# Editing a minibinder against phosphoheptose isomerase

The target is phosphoheptose isomerase from Neisseriaceae: MTESTSIHQHFADSAQLLNECADLLAEPIVEVAQGILMALMSDGKLLIAGNGAYASLANTLATYMITRLQQERMALAALSLCNNPSVLSVLTNSEPNDLFAKQIHALGKQHDMLCVLSADGQSTNLVNAIKTAHERDMRVLAITGGSGGEVASLLRDDDLWLNIPGDHPLRVLEAHQVTIHALCAQIDQLLLDGL

The starting design is an 85-residue minibinder: HRKKTEEELTIEIIKVFLKYHVRYVKNEKGDPELAAKGLDRLVDAMKKIIKKDGIDAYNKALEELYKELDEEERKILEEGVKKAQ

Here is the predicted structure of the unmutated complex.
């Protein structure tokens, strides 16, 4: 039987993954939102890193934090490590494995939080970012897919982890965006409506 | 890196919620209309906390938060407490 199209299946697969995410991530997203706010209200900032399409998501998350998702609120301290093309150009050519680690070394402080965004948690430059963040006594939030890869294996007991239960990179990327929206919505809810 | 109890976590969340609104008022002190609106929101937050979490959790959070705030922020918190009564 060949009644469905590849386009129909694309949407069906994405919807299935999002339903699984709702079941698995709803409670962890509340905890992560609380952790982020505790860092920010302790005068920390959120540093956000990701590769490829996840660099765009890092910029989007930083934008929502500084400006808003939907409701007007005070700016929240966040910085994408993917938003300076001169830094990216230099480091990609000279020390690509330290693309994020070098920025964290320059900008990261105790009480800051590093957020890494990854489809599979396997990128060396994200692994090195986490190691550098830990050396500077920063907490880490990882949002991953699949097994969470080496990124997940580096997380400590006081770090935060959201893992999207899928292996298809594009479905995971789609679910990442929804996860980021849900996370930002929860942050806004906690700040404006309480608990 | 001890795990917090549910009660300790509740107190920390109340402190974050209140601190956000106190800092909003402080940041907008150059605009009296926005500062007044922010103070109204702080009072509303206090009333919500009392209703949801109870007066004992609220008072404990205030006591701990007061120690963390600077002098200007403490005055804002105190004004909110008075208006929420």

The site combines a hydrophobic patch on the target, formed by Leu37, Met38, Met41, Met74 and Leu191, with a polar border that includes Asp43, Asp193 and exposed backbone groups. The binder lays its first helix across the patch, while its second helix reaches the target's C-terminal tail. All structures and outcomes here come from computation, and none has been measured in an experiment.

Each mutant is made from and compared with the template, meaning the best design so far. Edits always refer to binder residues.

## 1. p.Val16Tyr

Val16, in the binder's first helix, nestles among target Leu37, Met38 and Met41. With tyrosine in its place, the mutant scores far below the template. No reliable binding pose is predicted, so the new contacts are unknown. A space that suits a small branched side chain probably cannot hold a large ring with a polar tip.

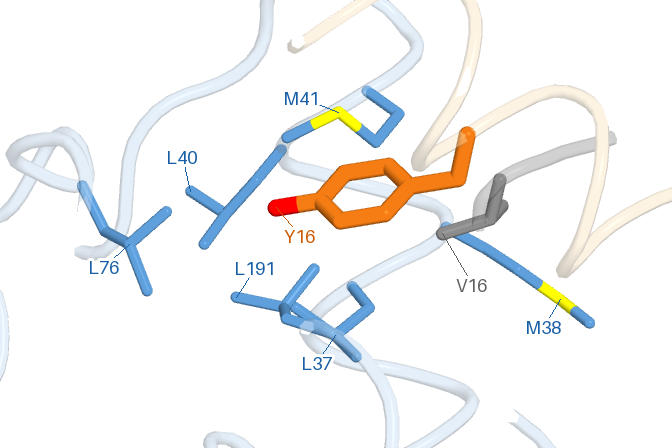
The p.Val16Tyr edit is overlaid on the template's pose near target Leu37, Met38 and Met41, with the old side chain gray, the new one orange and target residues blue. Only one of the repeated predictions is pictured each time, with dashes for its possible hydrogen bonds; some don't hold up in repeat predictions, and the text doesn't count them.

## 2. p.Ile13Leu + p.His21Leu

Binder Ile13 rests against target Gln34 and Leu195, and binder His21 forms a hydrogen bond to the backbone of target Leu191. The pair scores below the template, and its placement on the target is uncertain. Leucine cannot supply histidine's side-chain hydrogen bond, a plausible cost, although the altered branching at position 13 may also matter.

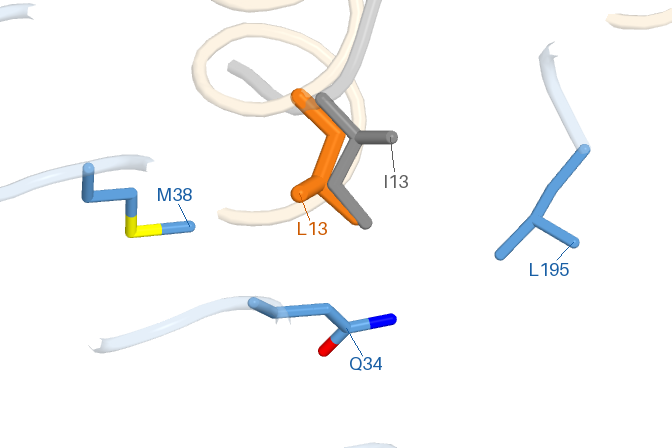
The p.Ile13Leu edit is shown with target Gln34, Met38 and Leu195.

## 3. p.Thr10Met + p.Lys48Asn

Binder Thr10 has no consistent target contact, while Lys48, on the second helix, makes a salt bridge with target Asp193. This mutant scores below the template and yields no dependable pose. Either the added bulk at position 10 or the lost charge at 48 could be responsible.

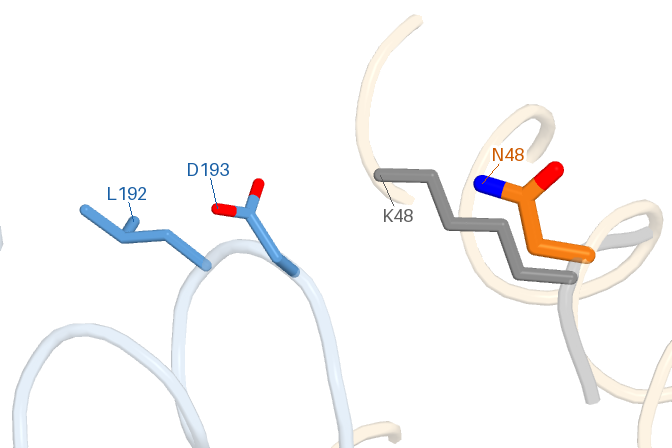
The p.Lys48Asn edit appears beside target Leu192 and Asp193.

## 4. p.Ile13Val + p.Tyr24Leu

Binder Ile13 lies against target Gln34 and Leu195, and binder Tyr24 only grazes target Met74. The mutant scores about level with the template, which is kept.

Val13 retains both partners, Leu24 still grazes the same methionine, and binder Glu12 gains a contact with target Met38. The smaller side chains seem tolerated together because they preserve much the same packing.

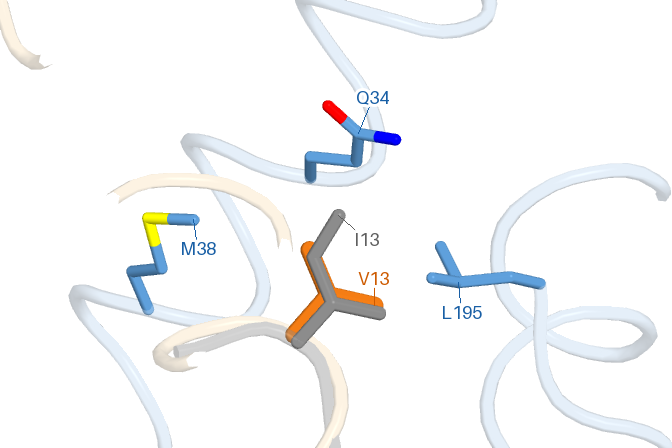
Target Gln34, Met38 and Leu195 are drawn around p.Ile13Val.

## 5. p.Thr10Leu

Binder Thr10, which lacks a regular partner on the target, is now changed alone. Leucine here scores far below the template, and the complex cannot be modelled with confidence. The contacts do not explain the drop, but it shows that a position can matter without visibly holding the target.

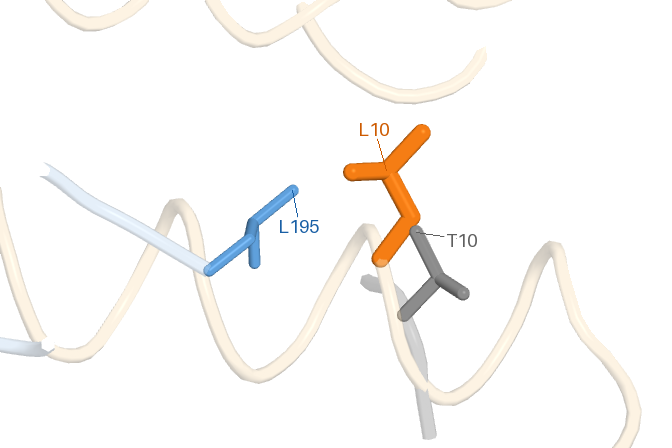
The p.Thr10Leu edit is overlaid on the template's pose near target Leu195.

## 6. p.Phe17Val + p.Arg23Pro

Binder Phe17 leans on target Leu191, Asp193 and Gly194. Binder Arg23 pairs its charge with target Asp43 and lies along target Met74. Together the edits score below the template.

No trustworthy pose emerges. Proline cannot form the salt bridge and lacks the backbone NH that stabilizes a helix, making it a natural suspect, though this pair cannot separate its effect from that of valine.

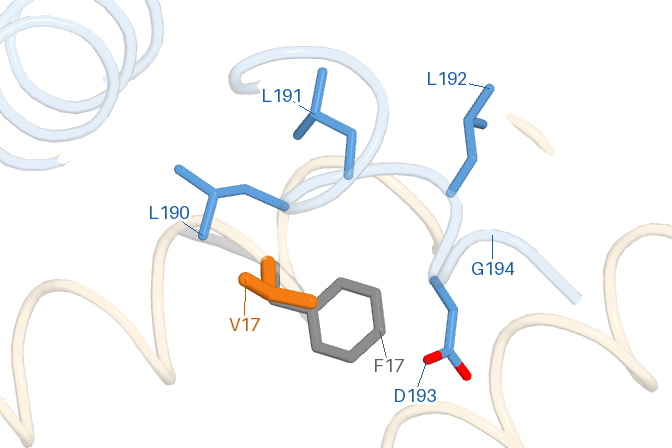
The p.Phe17Val edit is shown with the target stretch from Leu190 to Gly194.

## 7. p.Tyr20Phe

Binder Tyr20 sits among target Met41, Met74 and Leu191 and hydrogen-bonds to the backbone of that same Met74. Phenylalanine scores far below the template, leaving the binding pose unresolved. Since the edit keeps the ring and removes only the hydroxyl, that group's hydrogen bond is probably an important anchor.

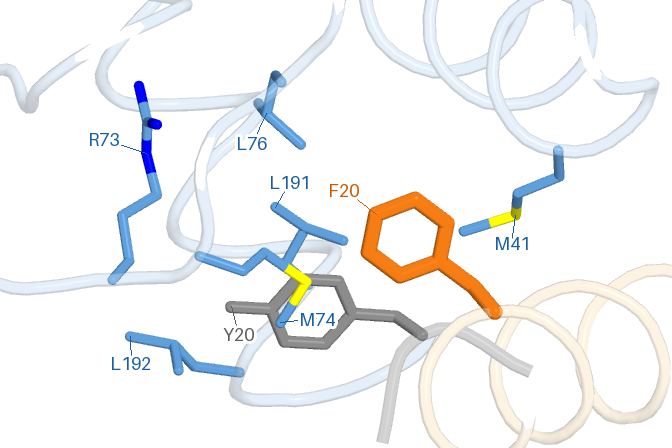
The p.Tyr20Phe edit appears among target Met41, Met74, Leu76 and Leu191.

## 8. p.Arg23Pro + p.Lys48Glu

Binder Arg23 and Lys48 form salt bridges with target Asp43 and Asp193, respectively. Replacing both gives a mutant that scores far below the template and has no reliable pose. Neither bridge can survive these edits. In addition, proline may distort the first helix, and glutamate may repel the aspartate that lysine attracted.

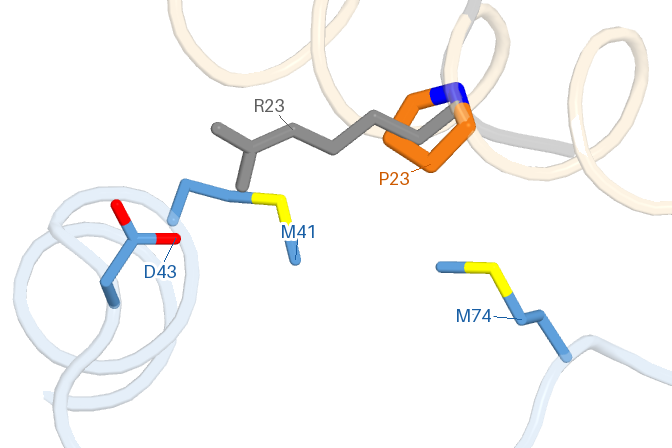
The p.Arg23Pro edit is overlaid on the template's pose beside target Met41, Asp43 and Met74.

## 9. p.Val16Ile + p.Tyr20Leu

Binder Val16 contacts target Leu37, Met38 and Met41. One helical turn along, Tyr20 contacts target Met41, Met74 and Leu191 and makes its hydrogen bond. The combination scores below the template, so the starting design remains in place.

The new contacts cannot be assigned. Leucine's lack of a hydroxyl fits the lesson of mutant 7, though isoleucine might also crowd position 16.

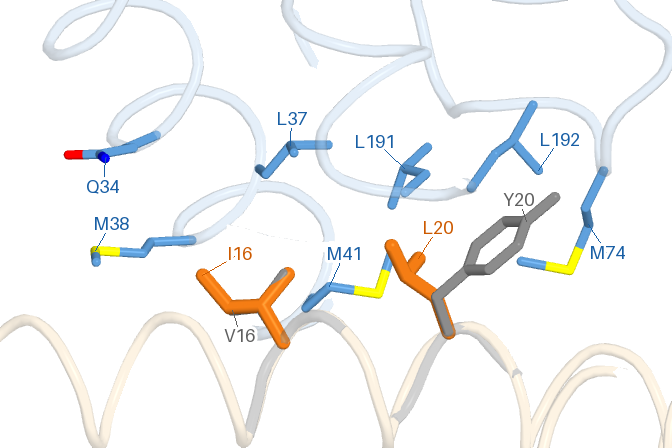
The edits p.Val16Ile + p.Tyr20Leu are overlaid on the template's pose near target Leu37, Met38, Met41, Met74 and Leu191.

## 10. p.Ile13Met + p.Tyr24Trp

Binder Ile13 meets target Gln34 and Leu195, whereas binder Tyr24 makes only glancing contact with target Met74. This mutant scores far above the template and replaces it, carrying both edits forward.

Met13 keeps the old partners and adds target Met38, and Trp24 spreads over target Arg73, Met74 and Leu192. Nearby, binder Tyr20 gains target Leu76, and binder Asn27 gains target Met74. A longer flexible chain and a broader ring probably cover more hydrophobic surface, but the credit belongs to the pair.

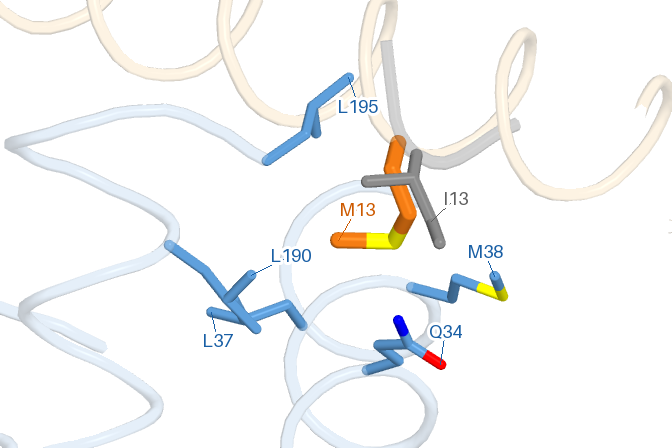
The p.Ile13Met edit is shown with target Gln34, Met38 and Leu195.

## 11. p.Tyr20Phe + p.Trp24Tyr

Binder Tyr20 now touches target Met41, Met74, Leu76 and Leu191 while keeping its hydrogen bond, and binder Trp24 covers target Arg73, Met74 and Leu192. The edited design scores far below the template, with no convincing pose. Removing the hydroxyl at 20 is costly by itself in mutant 7, so this result cannot show what the smaller ring at 24 costs.

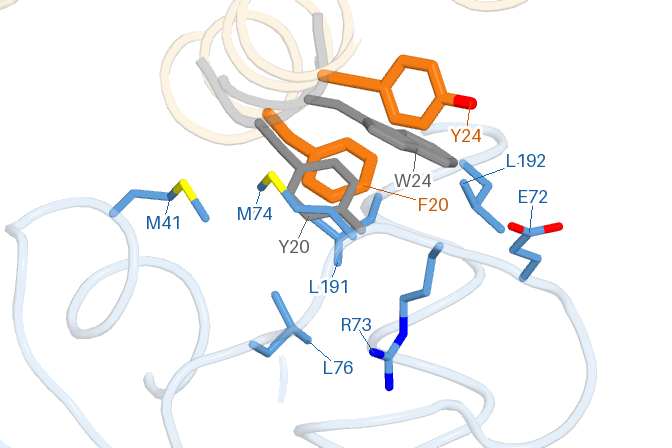
The edits p.Tyr20Phe + p.Trp24Tyr appear with target Met41, Arg73, Met74, Leu76, Leu191 and Leu192.

## 12. p.Thr10Trp

In this template, binder Thr10 just brushes target Leu195. The tryptophan mutant scores far below the template. Its ring also merely brushes that leucine, so the contacts offer no explanation. All three replacements tried here are larger and more hydrophobic than threonine, which suggests a preference for a small or polar side chain.

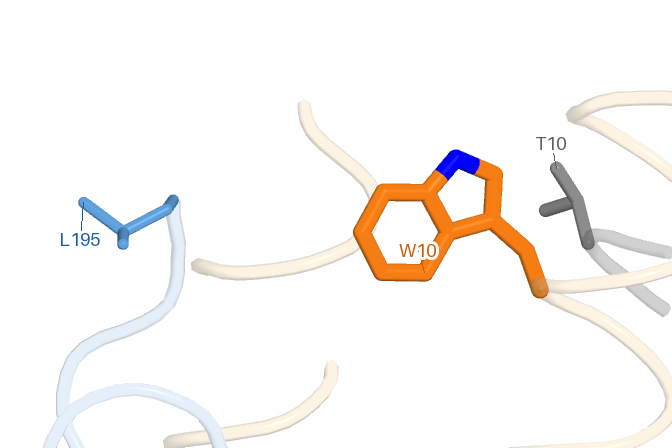
The p.Thr10Trp edit is shown near target Leu195, with the template overlaid on the mutant's pose.

## 13. p.Tyr20Ile

Binder Tyr20 hydrogen-bonds to the backbone of target Met74 and fits against target Met41, Met74, Leu76 and Leu191. With isoleucine, the design scores far below the template and cannot be placed reliably. Like phenylalanine and leucine, isoleucine offers hydrophobic surface without a hydrogen-bonding tip, and that appears insufficient here.

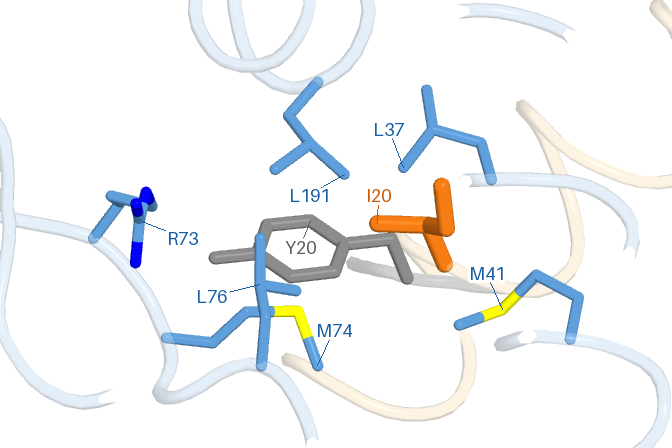
Target Met41, Met74, Leu76 and Leu191 are drawn around p.Tyr20Ile.

## 14. p.Arg2Lys + p.Gly38Leu

Neither Arg2, in the binder's opening loop, nor Gly38, in its second helix, contacts the target consistently. The mutant scores on a par with the template, and neither edit is kept.

Both new residues likewise lack lasting contacts. Elsewhere, binder Phe17 picks up target Leu195 while binder Met13 loses target Met38. These edits probably lie too far from the interface to matter much.

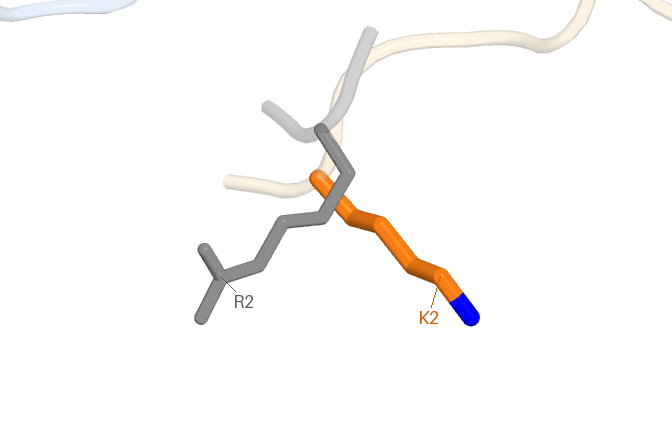
The p.Arg2Lys edit is shown with no target residue close enough to draw.

## 15. p.Met13Val + p.Asn27Ile

Binder Met13 reaches target Gln34, Met38 and Leu195, and binder Asn27 rests on target Met74. This pair scores far below the template.

Val13 retains only target Gln34, while Ile27 still meets target Met74. Shorter reach at 13 is a plausible cause. However, valine is tolerated in mutant 4, where it replaces isoleucine in a different setting, and the edit at 27 may share the blame.

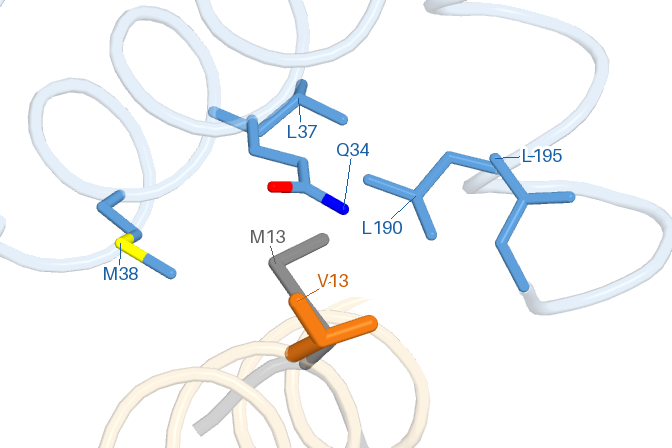
The p.Met13Val edit appears with target Gln34, Met38 and Leu195.

## 16. p.Lys4Leu + p.Lys48Asn

Binder Lys4, in the opening loop, skims target Met38. Binder Lys48 no longer makes its salt bridge in this template and only skims target Leu192 and Asp193. The mutant scores above the template, and both edits pass into the new one.

Leu4 remains marginal, but Asn48 settles against target Gly194 and hydrogen-bonds to its backbone. A short amide may suit the tail better than a loosely engaged lysine, although neither edit is tested alone. In mutant 3, the same asparagine replaces an intact salt bridge and comes with an edit at sensitive position 10, which may explain the contrast.

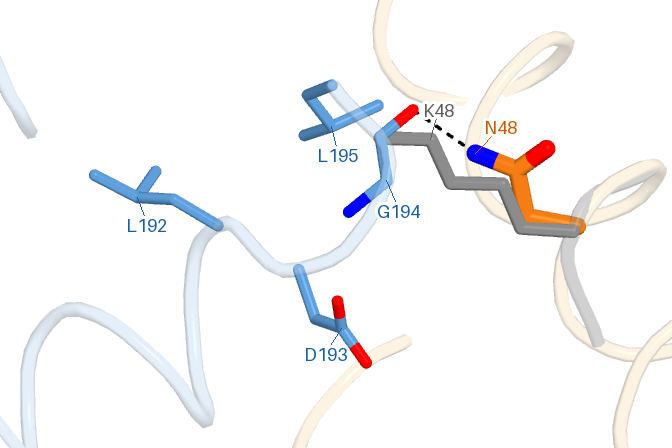
The p.Lys48Asn edit is shown with target Leu192, Asp193, Gly194 and Leu195.

## 17. p.Phe17Val

Binder Phe17 now lies against target Leu191 and Leu192. Valine scores above the template and is carried forward.

Val17 only lightly touches target Leu190 and Leu191. Meanwhile, binder Asn48 gains a hydrogen bond to the backbone of target Asp193, and binder Asn27 loses target Met74. Removing the ring may let the target's tail settle against the second helix. Mutant 6 contains this edit too, but alongside a proline and without Asn48.

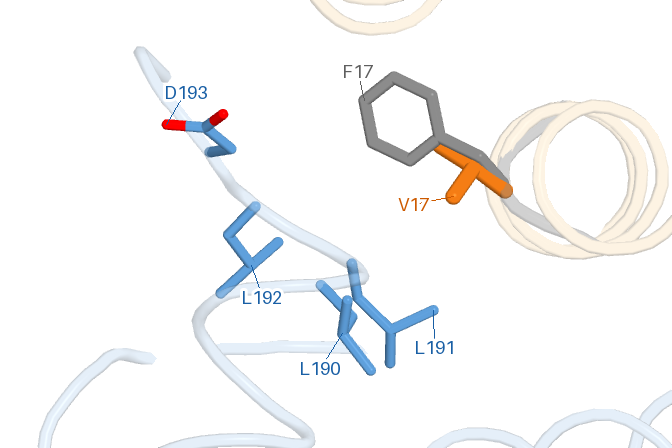
The p.Phe17Val edit appears beside target Leu190, Leu191, Leu192 and Asp193.

## The final design and what the target wants

Mutant 17 is the best design overall and scores far above the start. It carries p.Lys4Leu + p.Ile13Met + p.Phe17Val + p.Tyr24Trp + p.Lys48Asn, and its interface is predicted with confidence.

Its sequence is: HRKLTEEELTIEMIKVVLKYHVRWVKNEKGDPELAAKGLDRLVDAMKNIIKKDGIDAYNKALEELYKELDEEERKILEEGVKKAQ

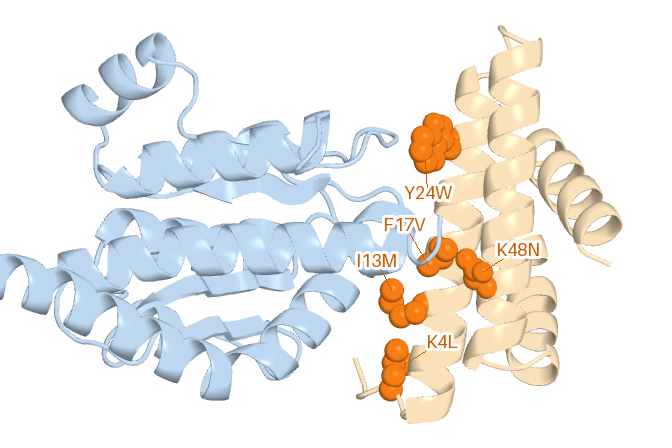
The whole final complex shows the target in pale blue and the binder in pale orange, with side chains that differ from the start as orange spheres.

The predictions favor a first helix that combines close hydrophobic packing with hydrogen bonds to the target's backbone. Binder Tyr20 does both and is the clearest requirement. Beside it, compact Val16 fits target Leu37, Met38 and Met41. Binder Met13 and Trp24 are favored as a pair, ending up against target Gln34 and target Arg73 and Met74, respectively, while binder Leu9 covers target Gln34 and Met38.

Around this core, the modelled binder uses Lys19, His21 and Asn48 to hydrogen-bond to the backbones of target Met41, Leu191 and Asp193, respectively, and Arg23 to pair with target Asp43. With Asn48 present, valine is preferred to phenylalanine at binder position 17.

The predictions disfavor large hydrophobic residues at binder position 10, tyrosine at 16, and every tested replacement of Tyr20. On the weaker evidence of paired edits, they also argue against leucine at 21, proline at 23, glutamate at 48, and shortening Met13 while placing isoleucine at 27.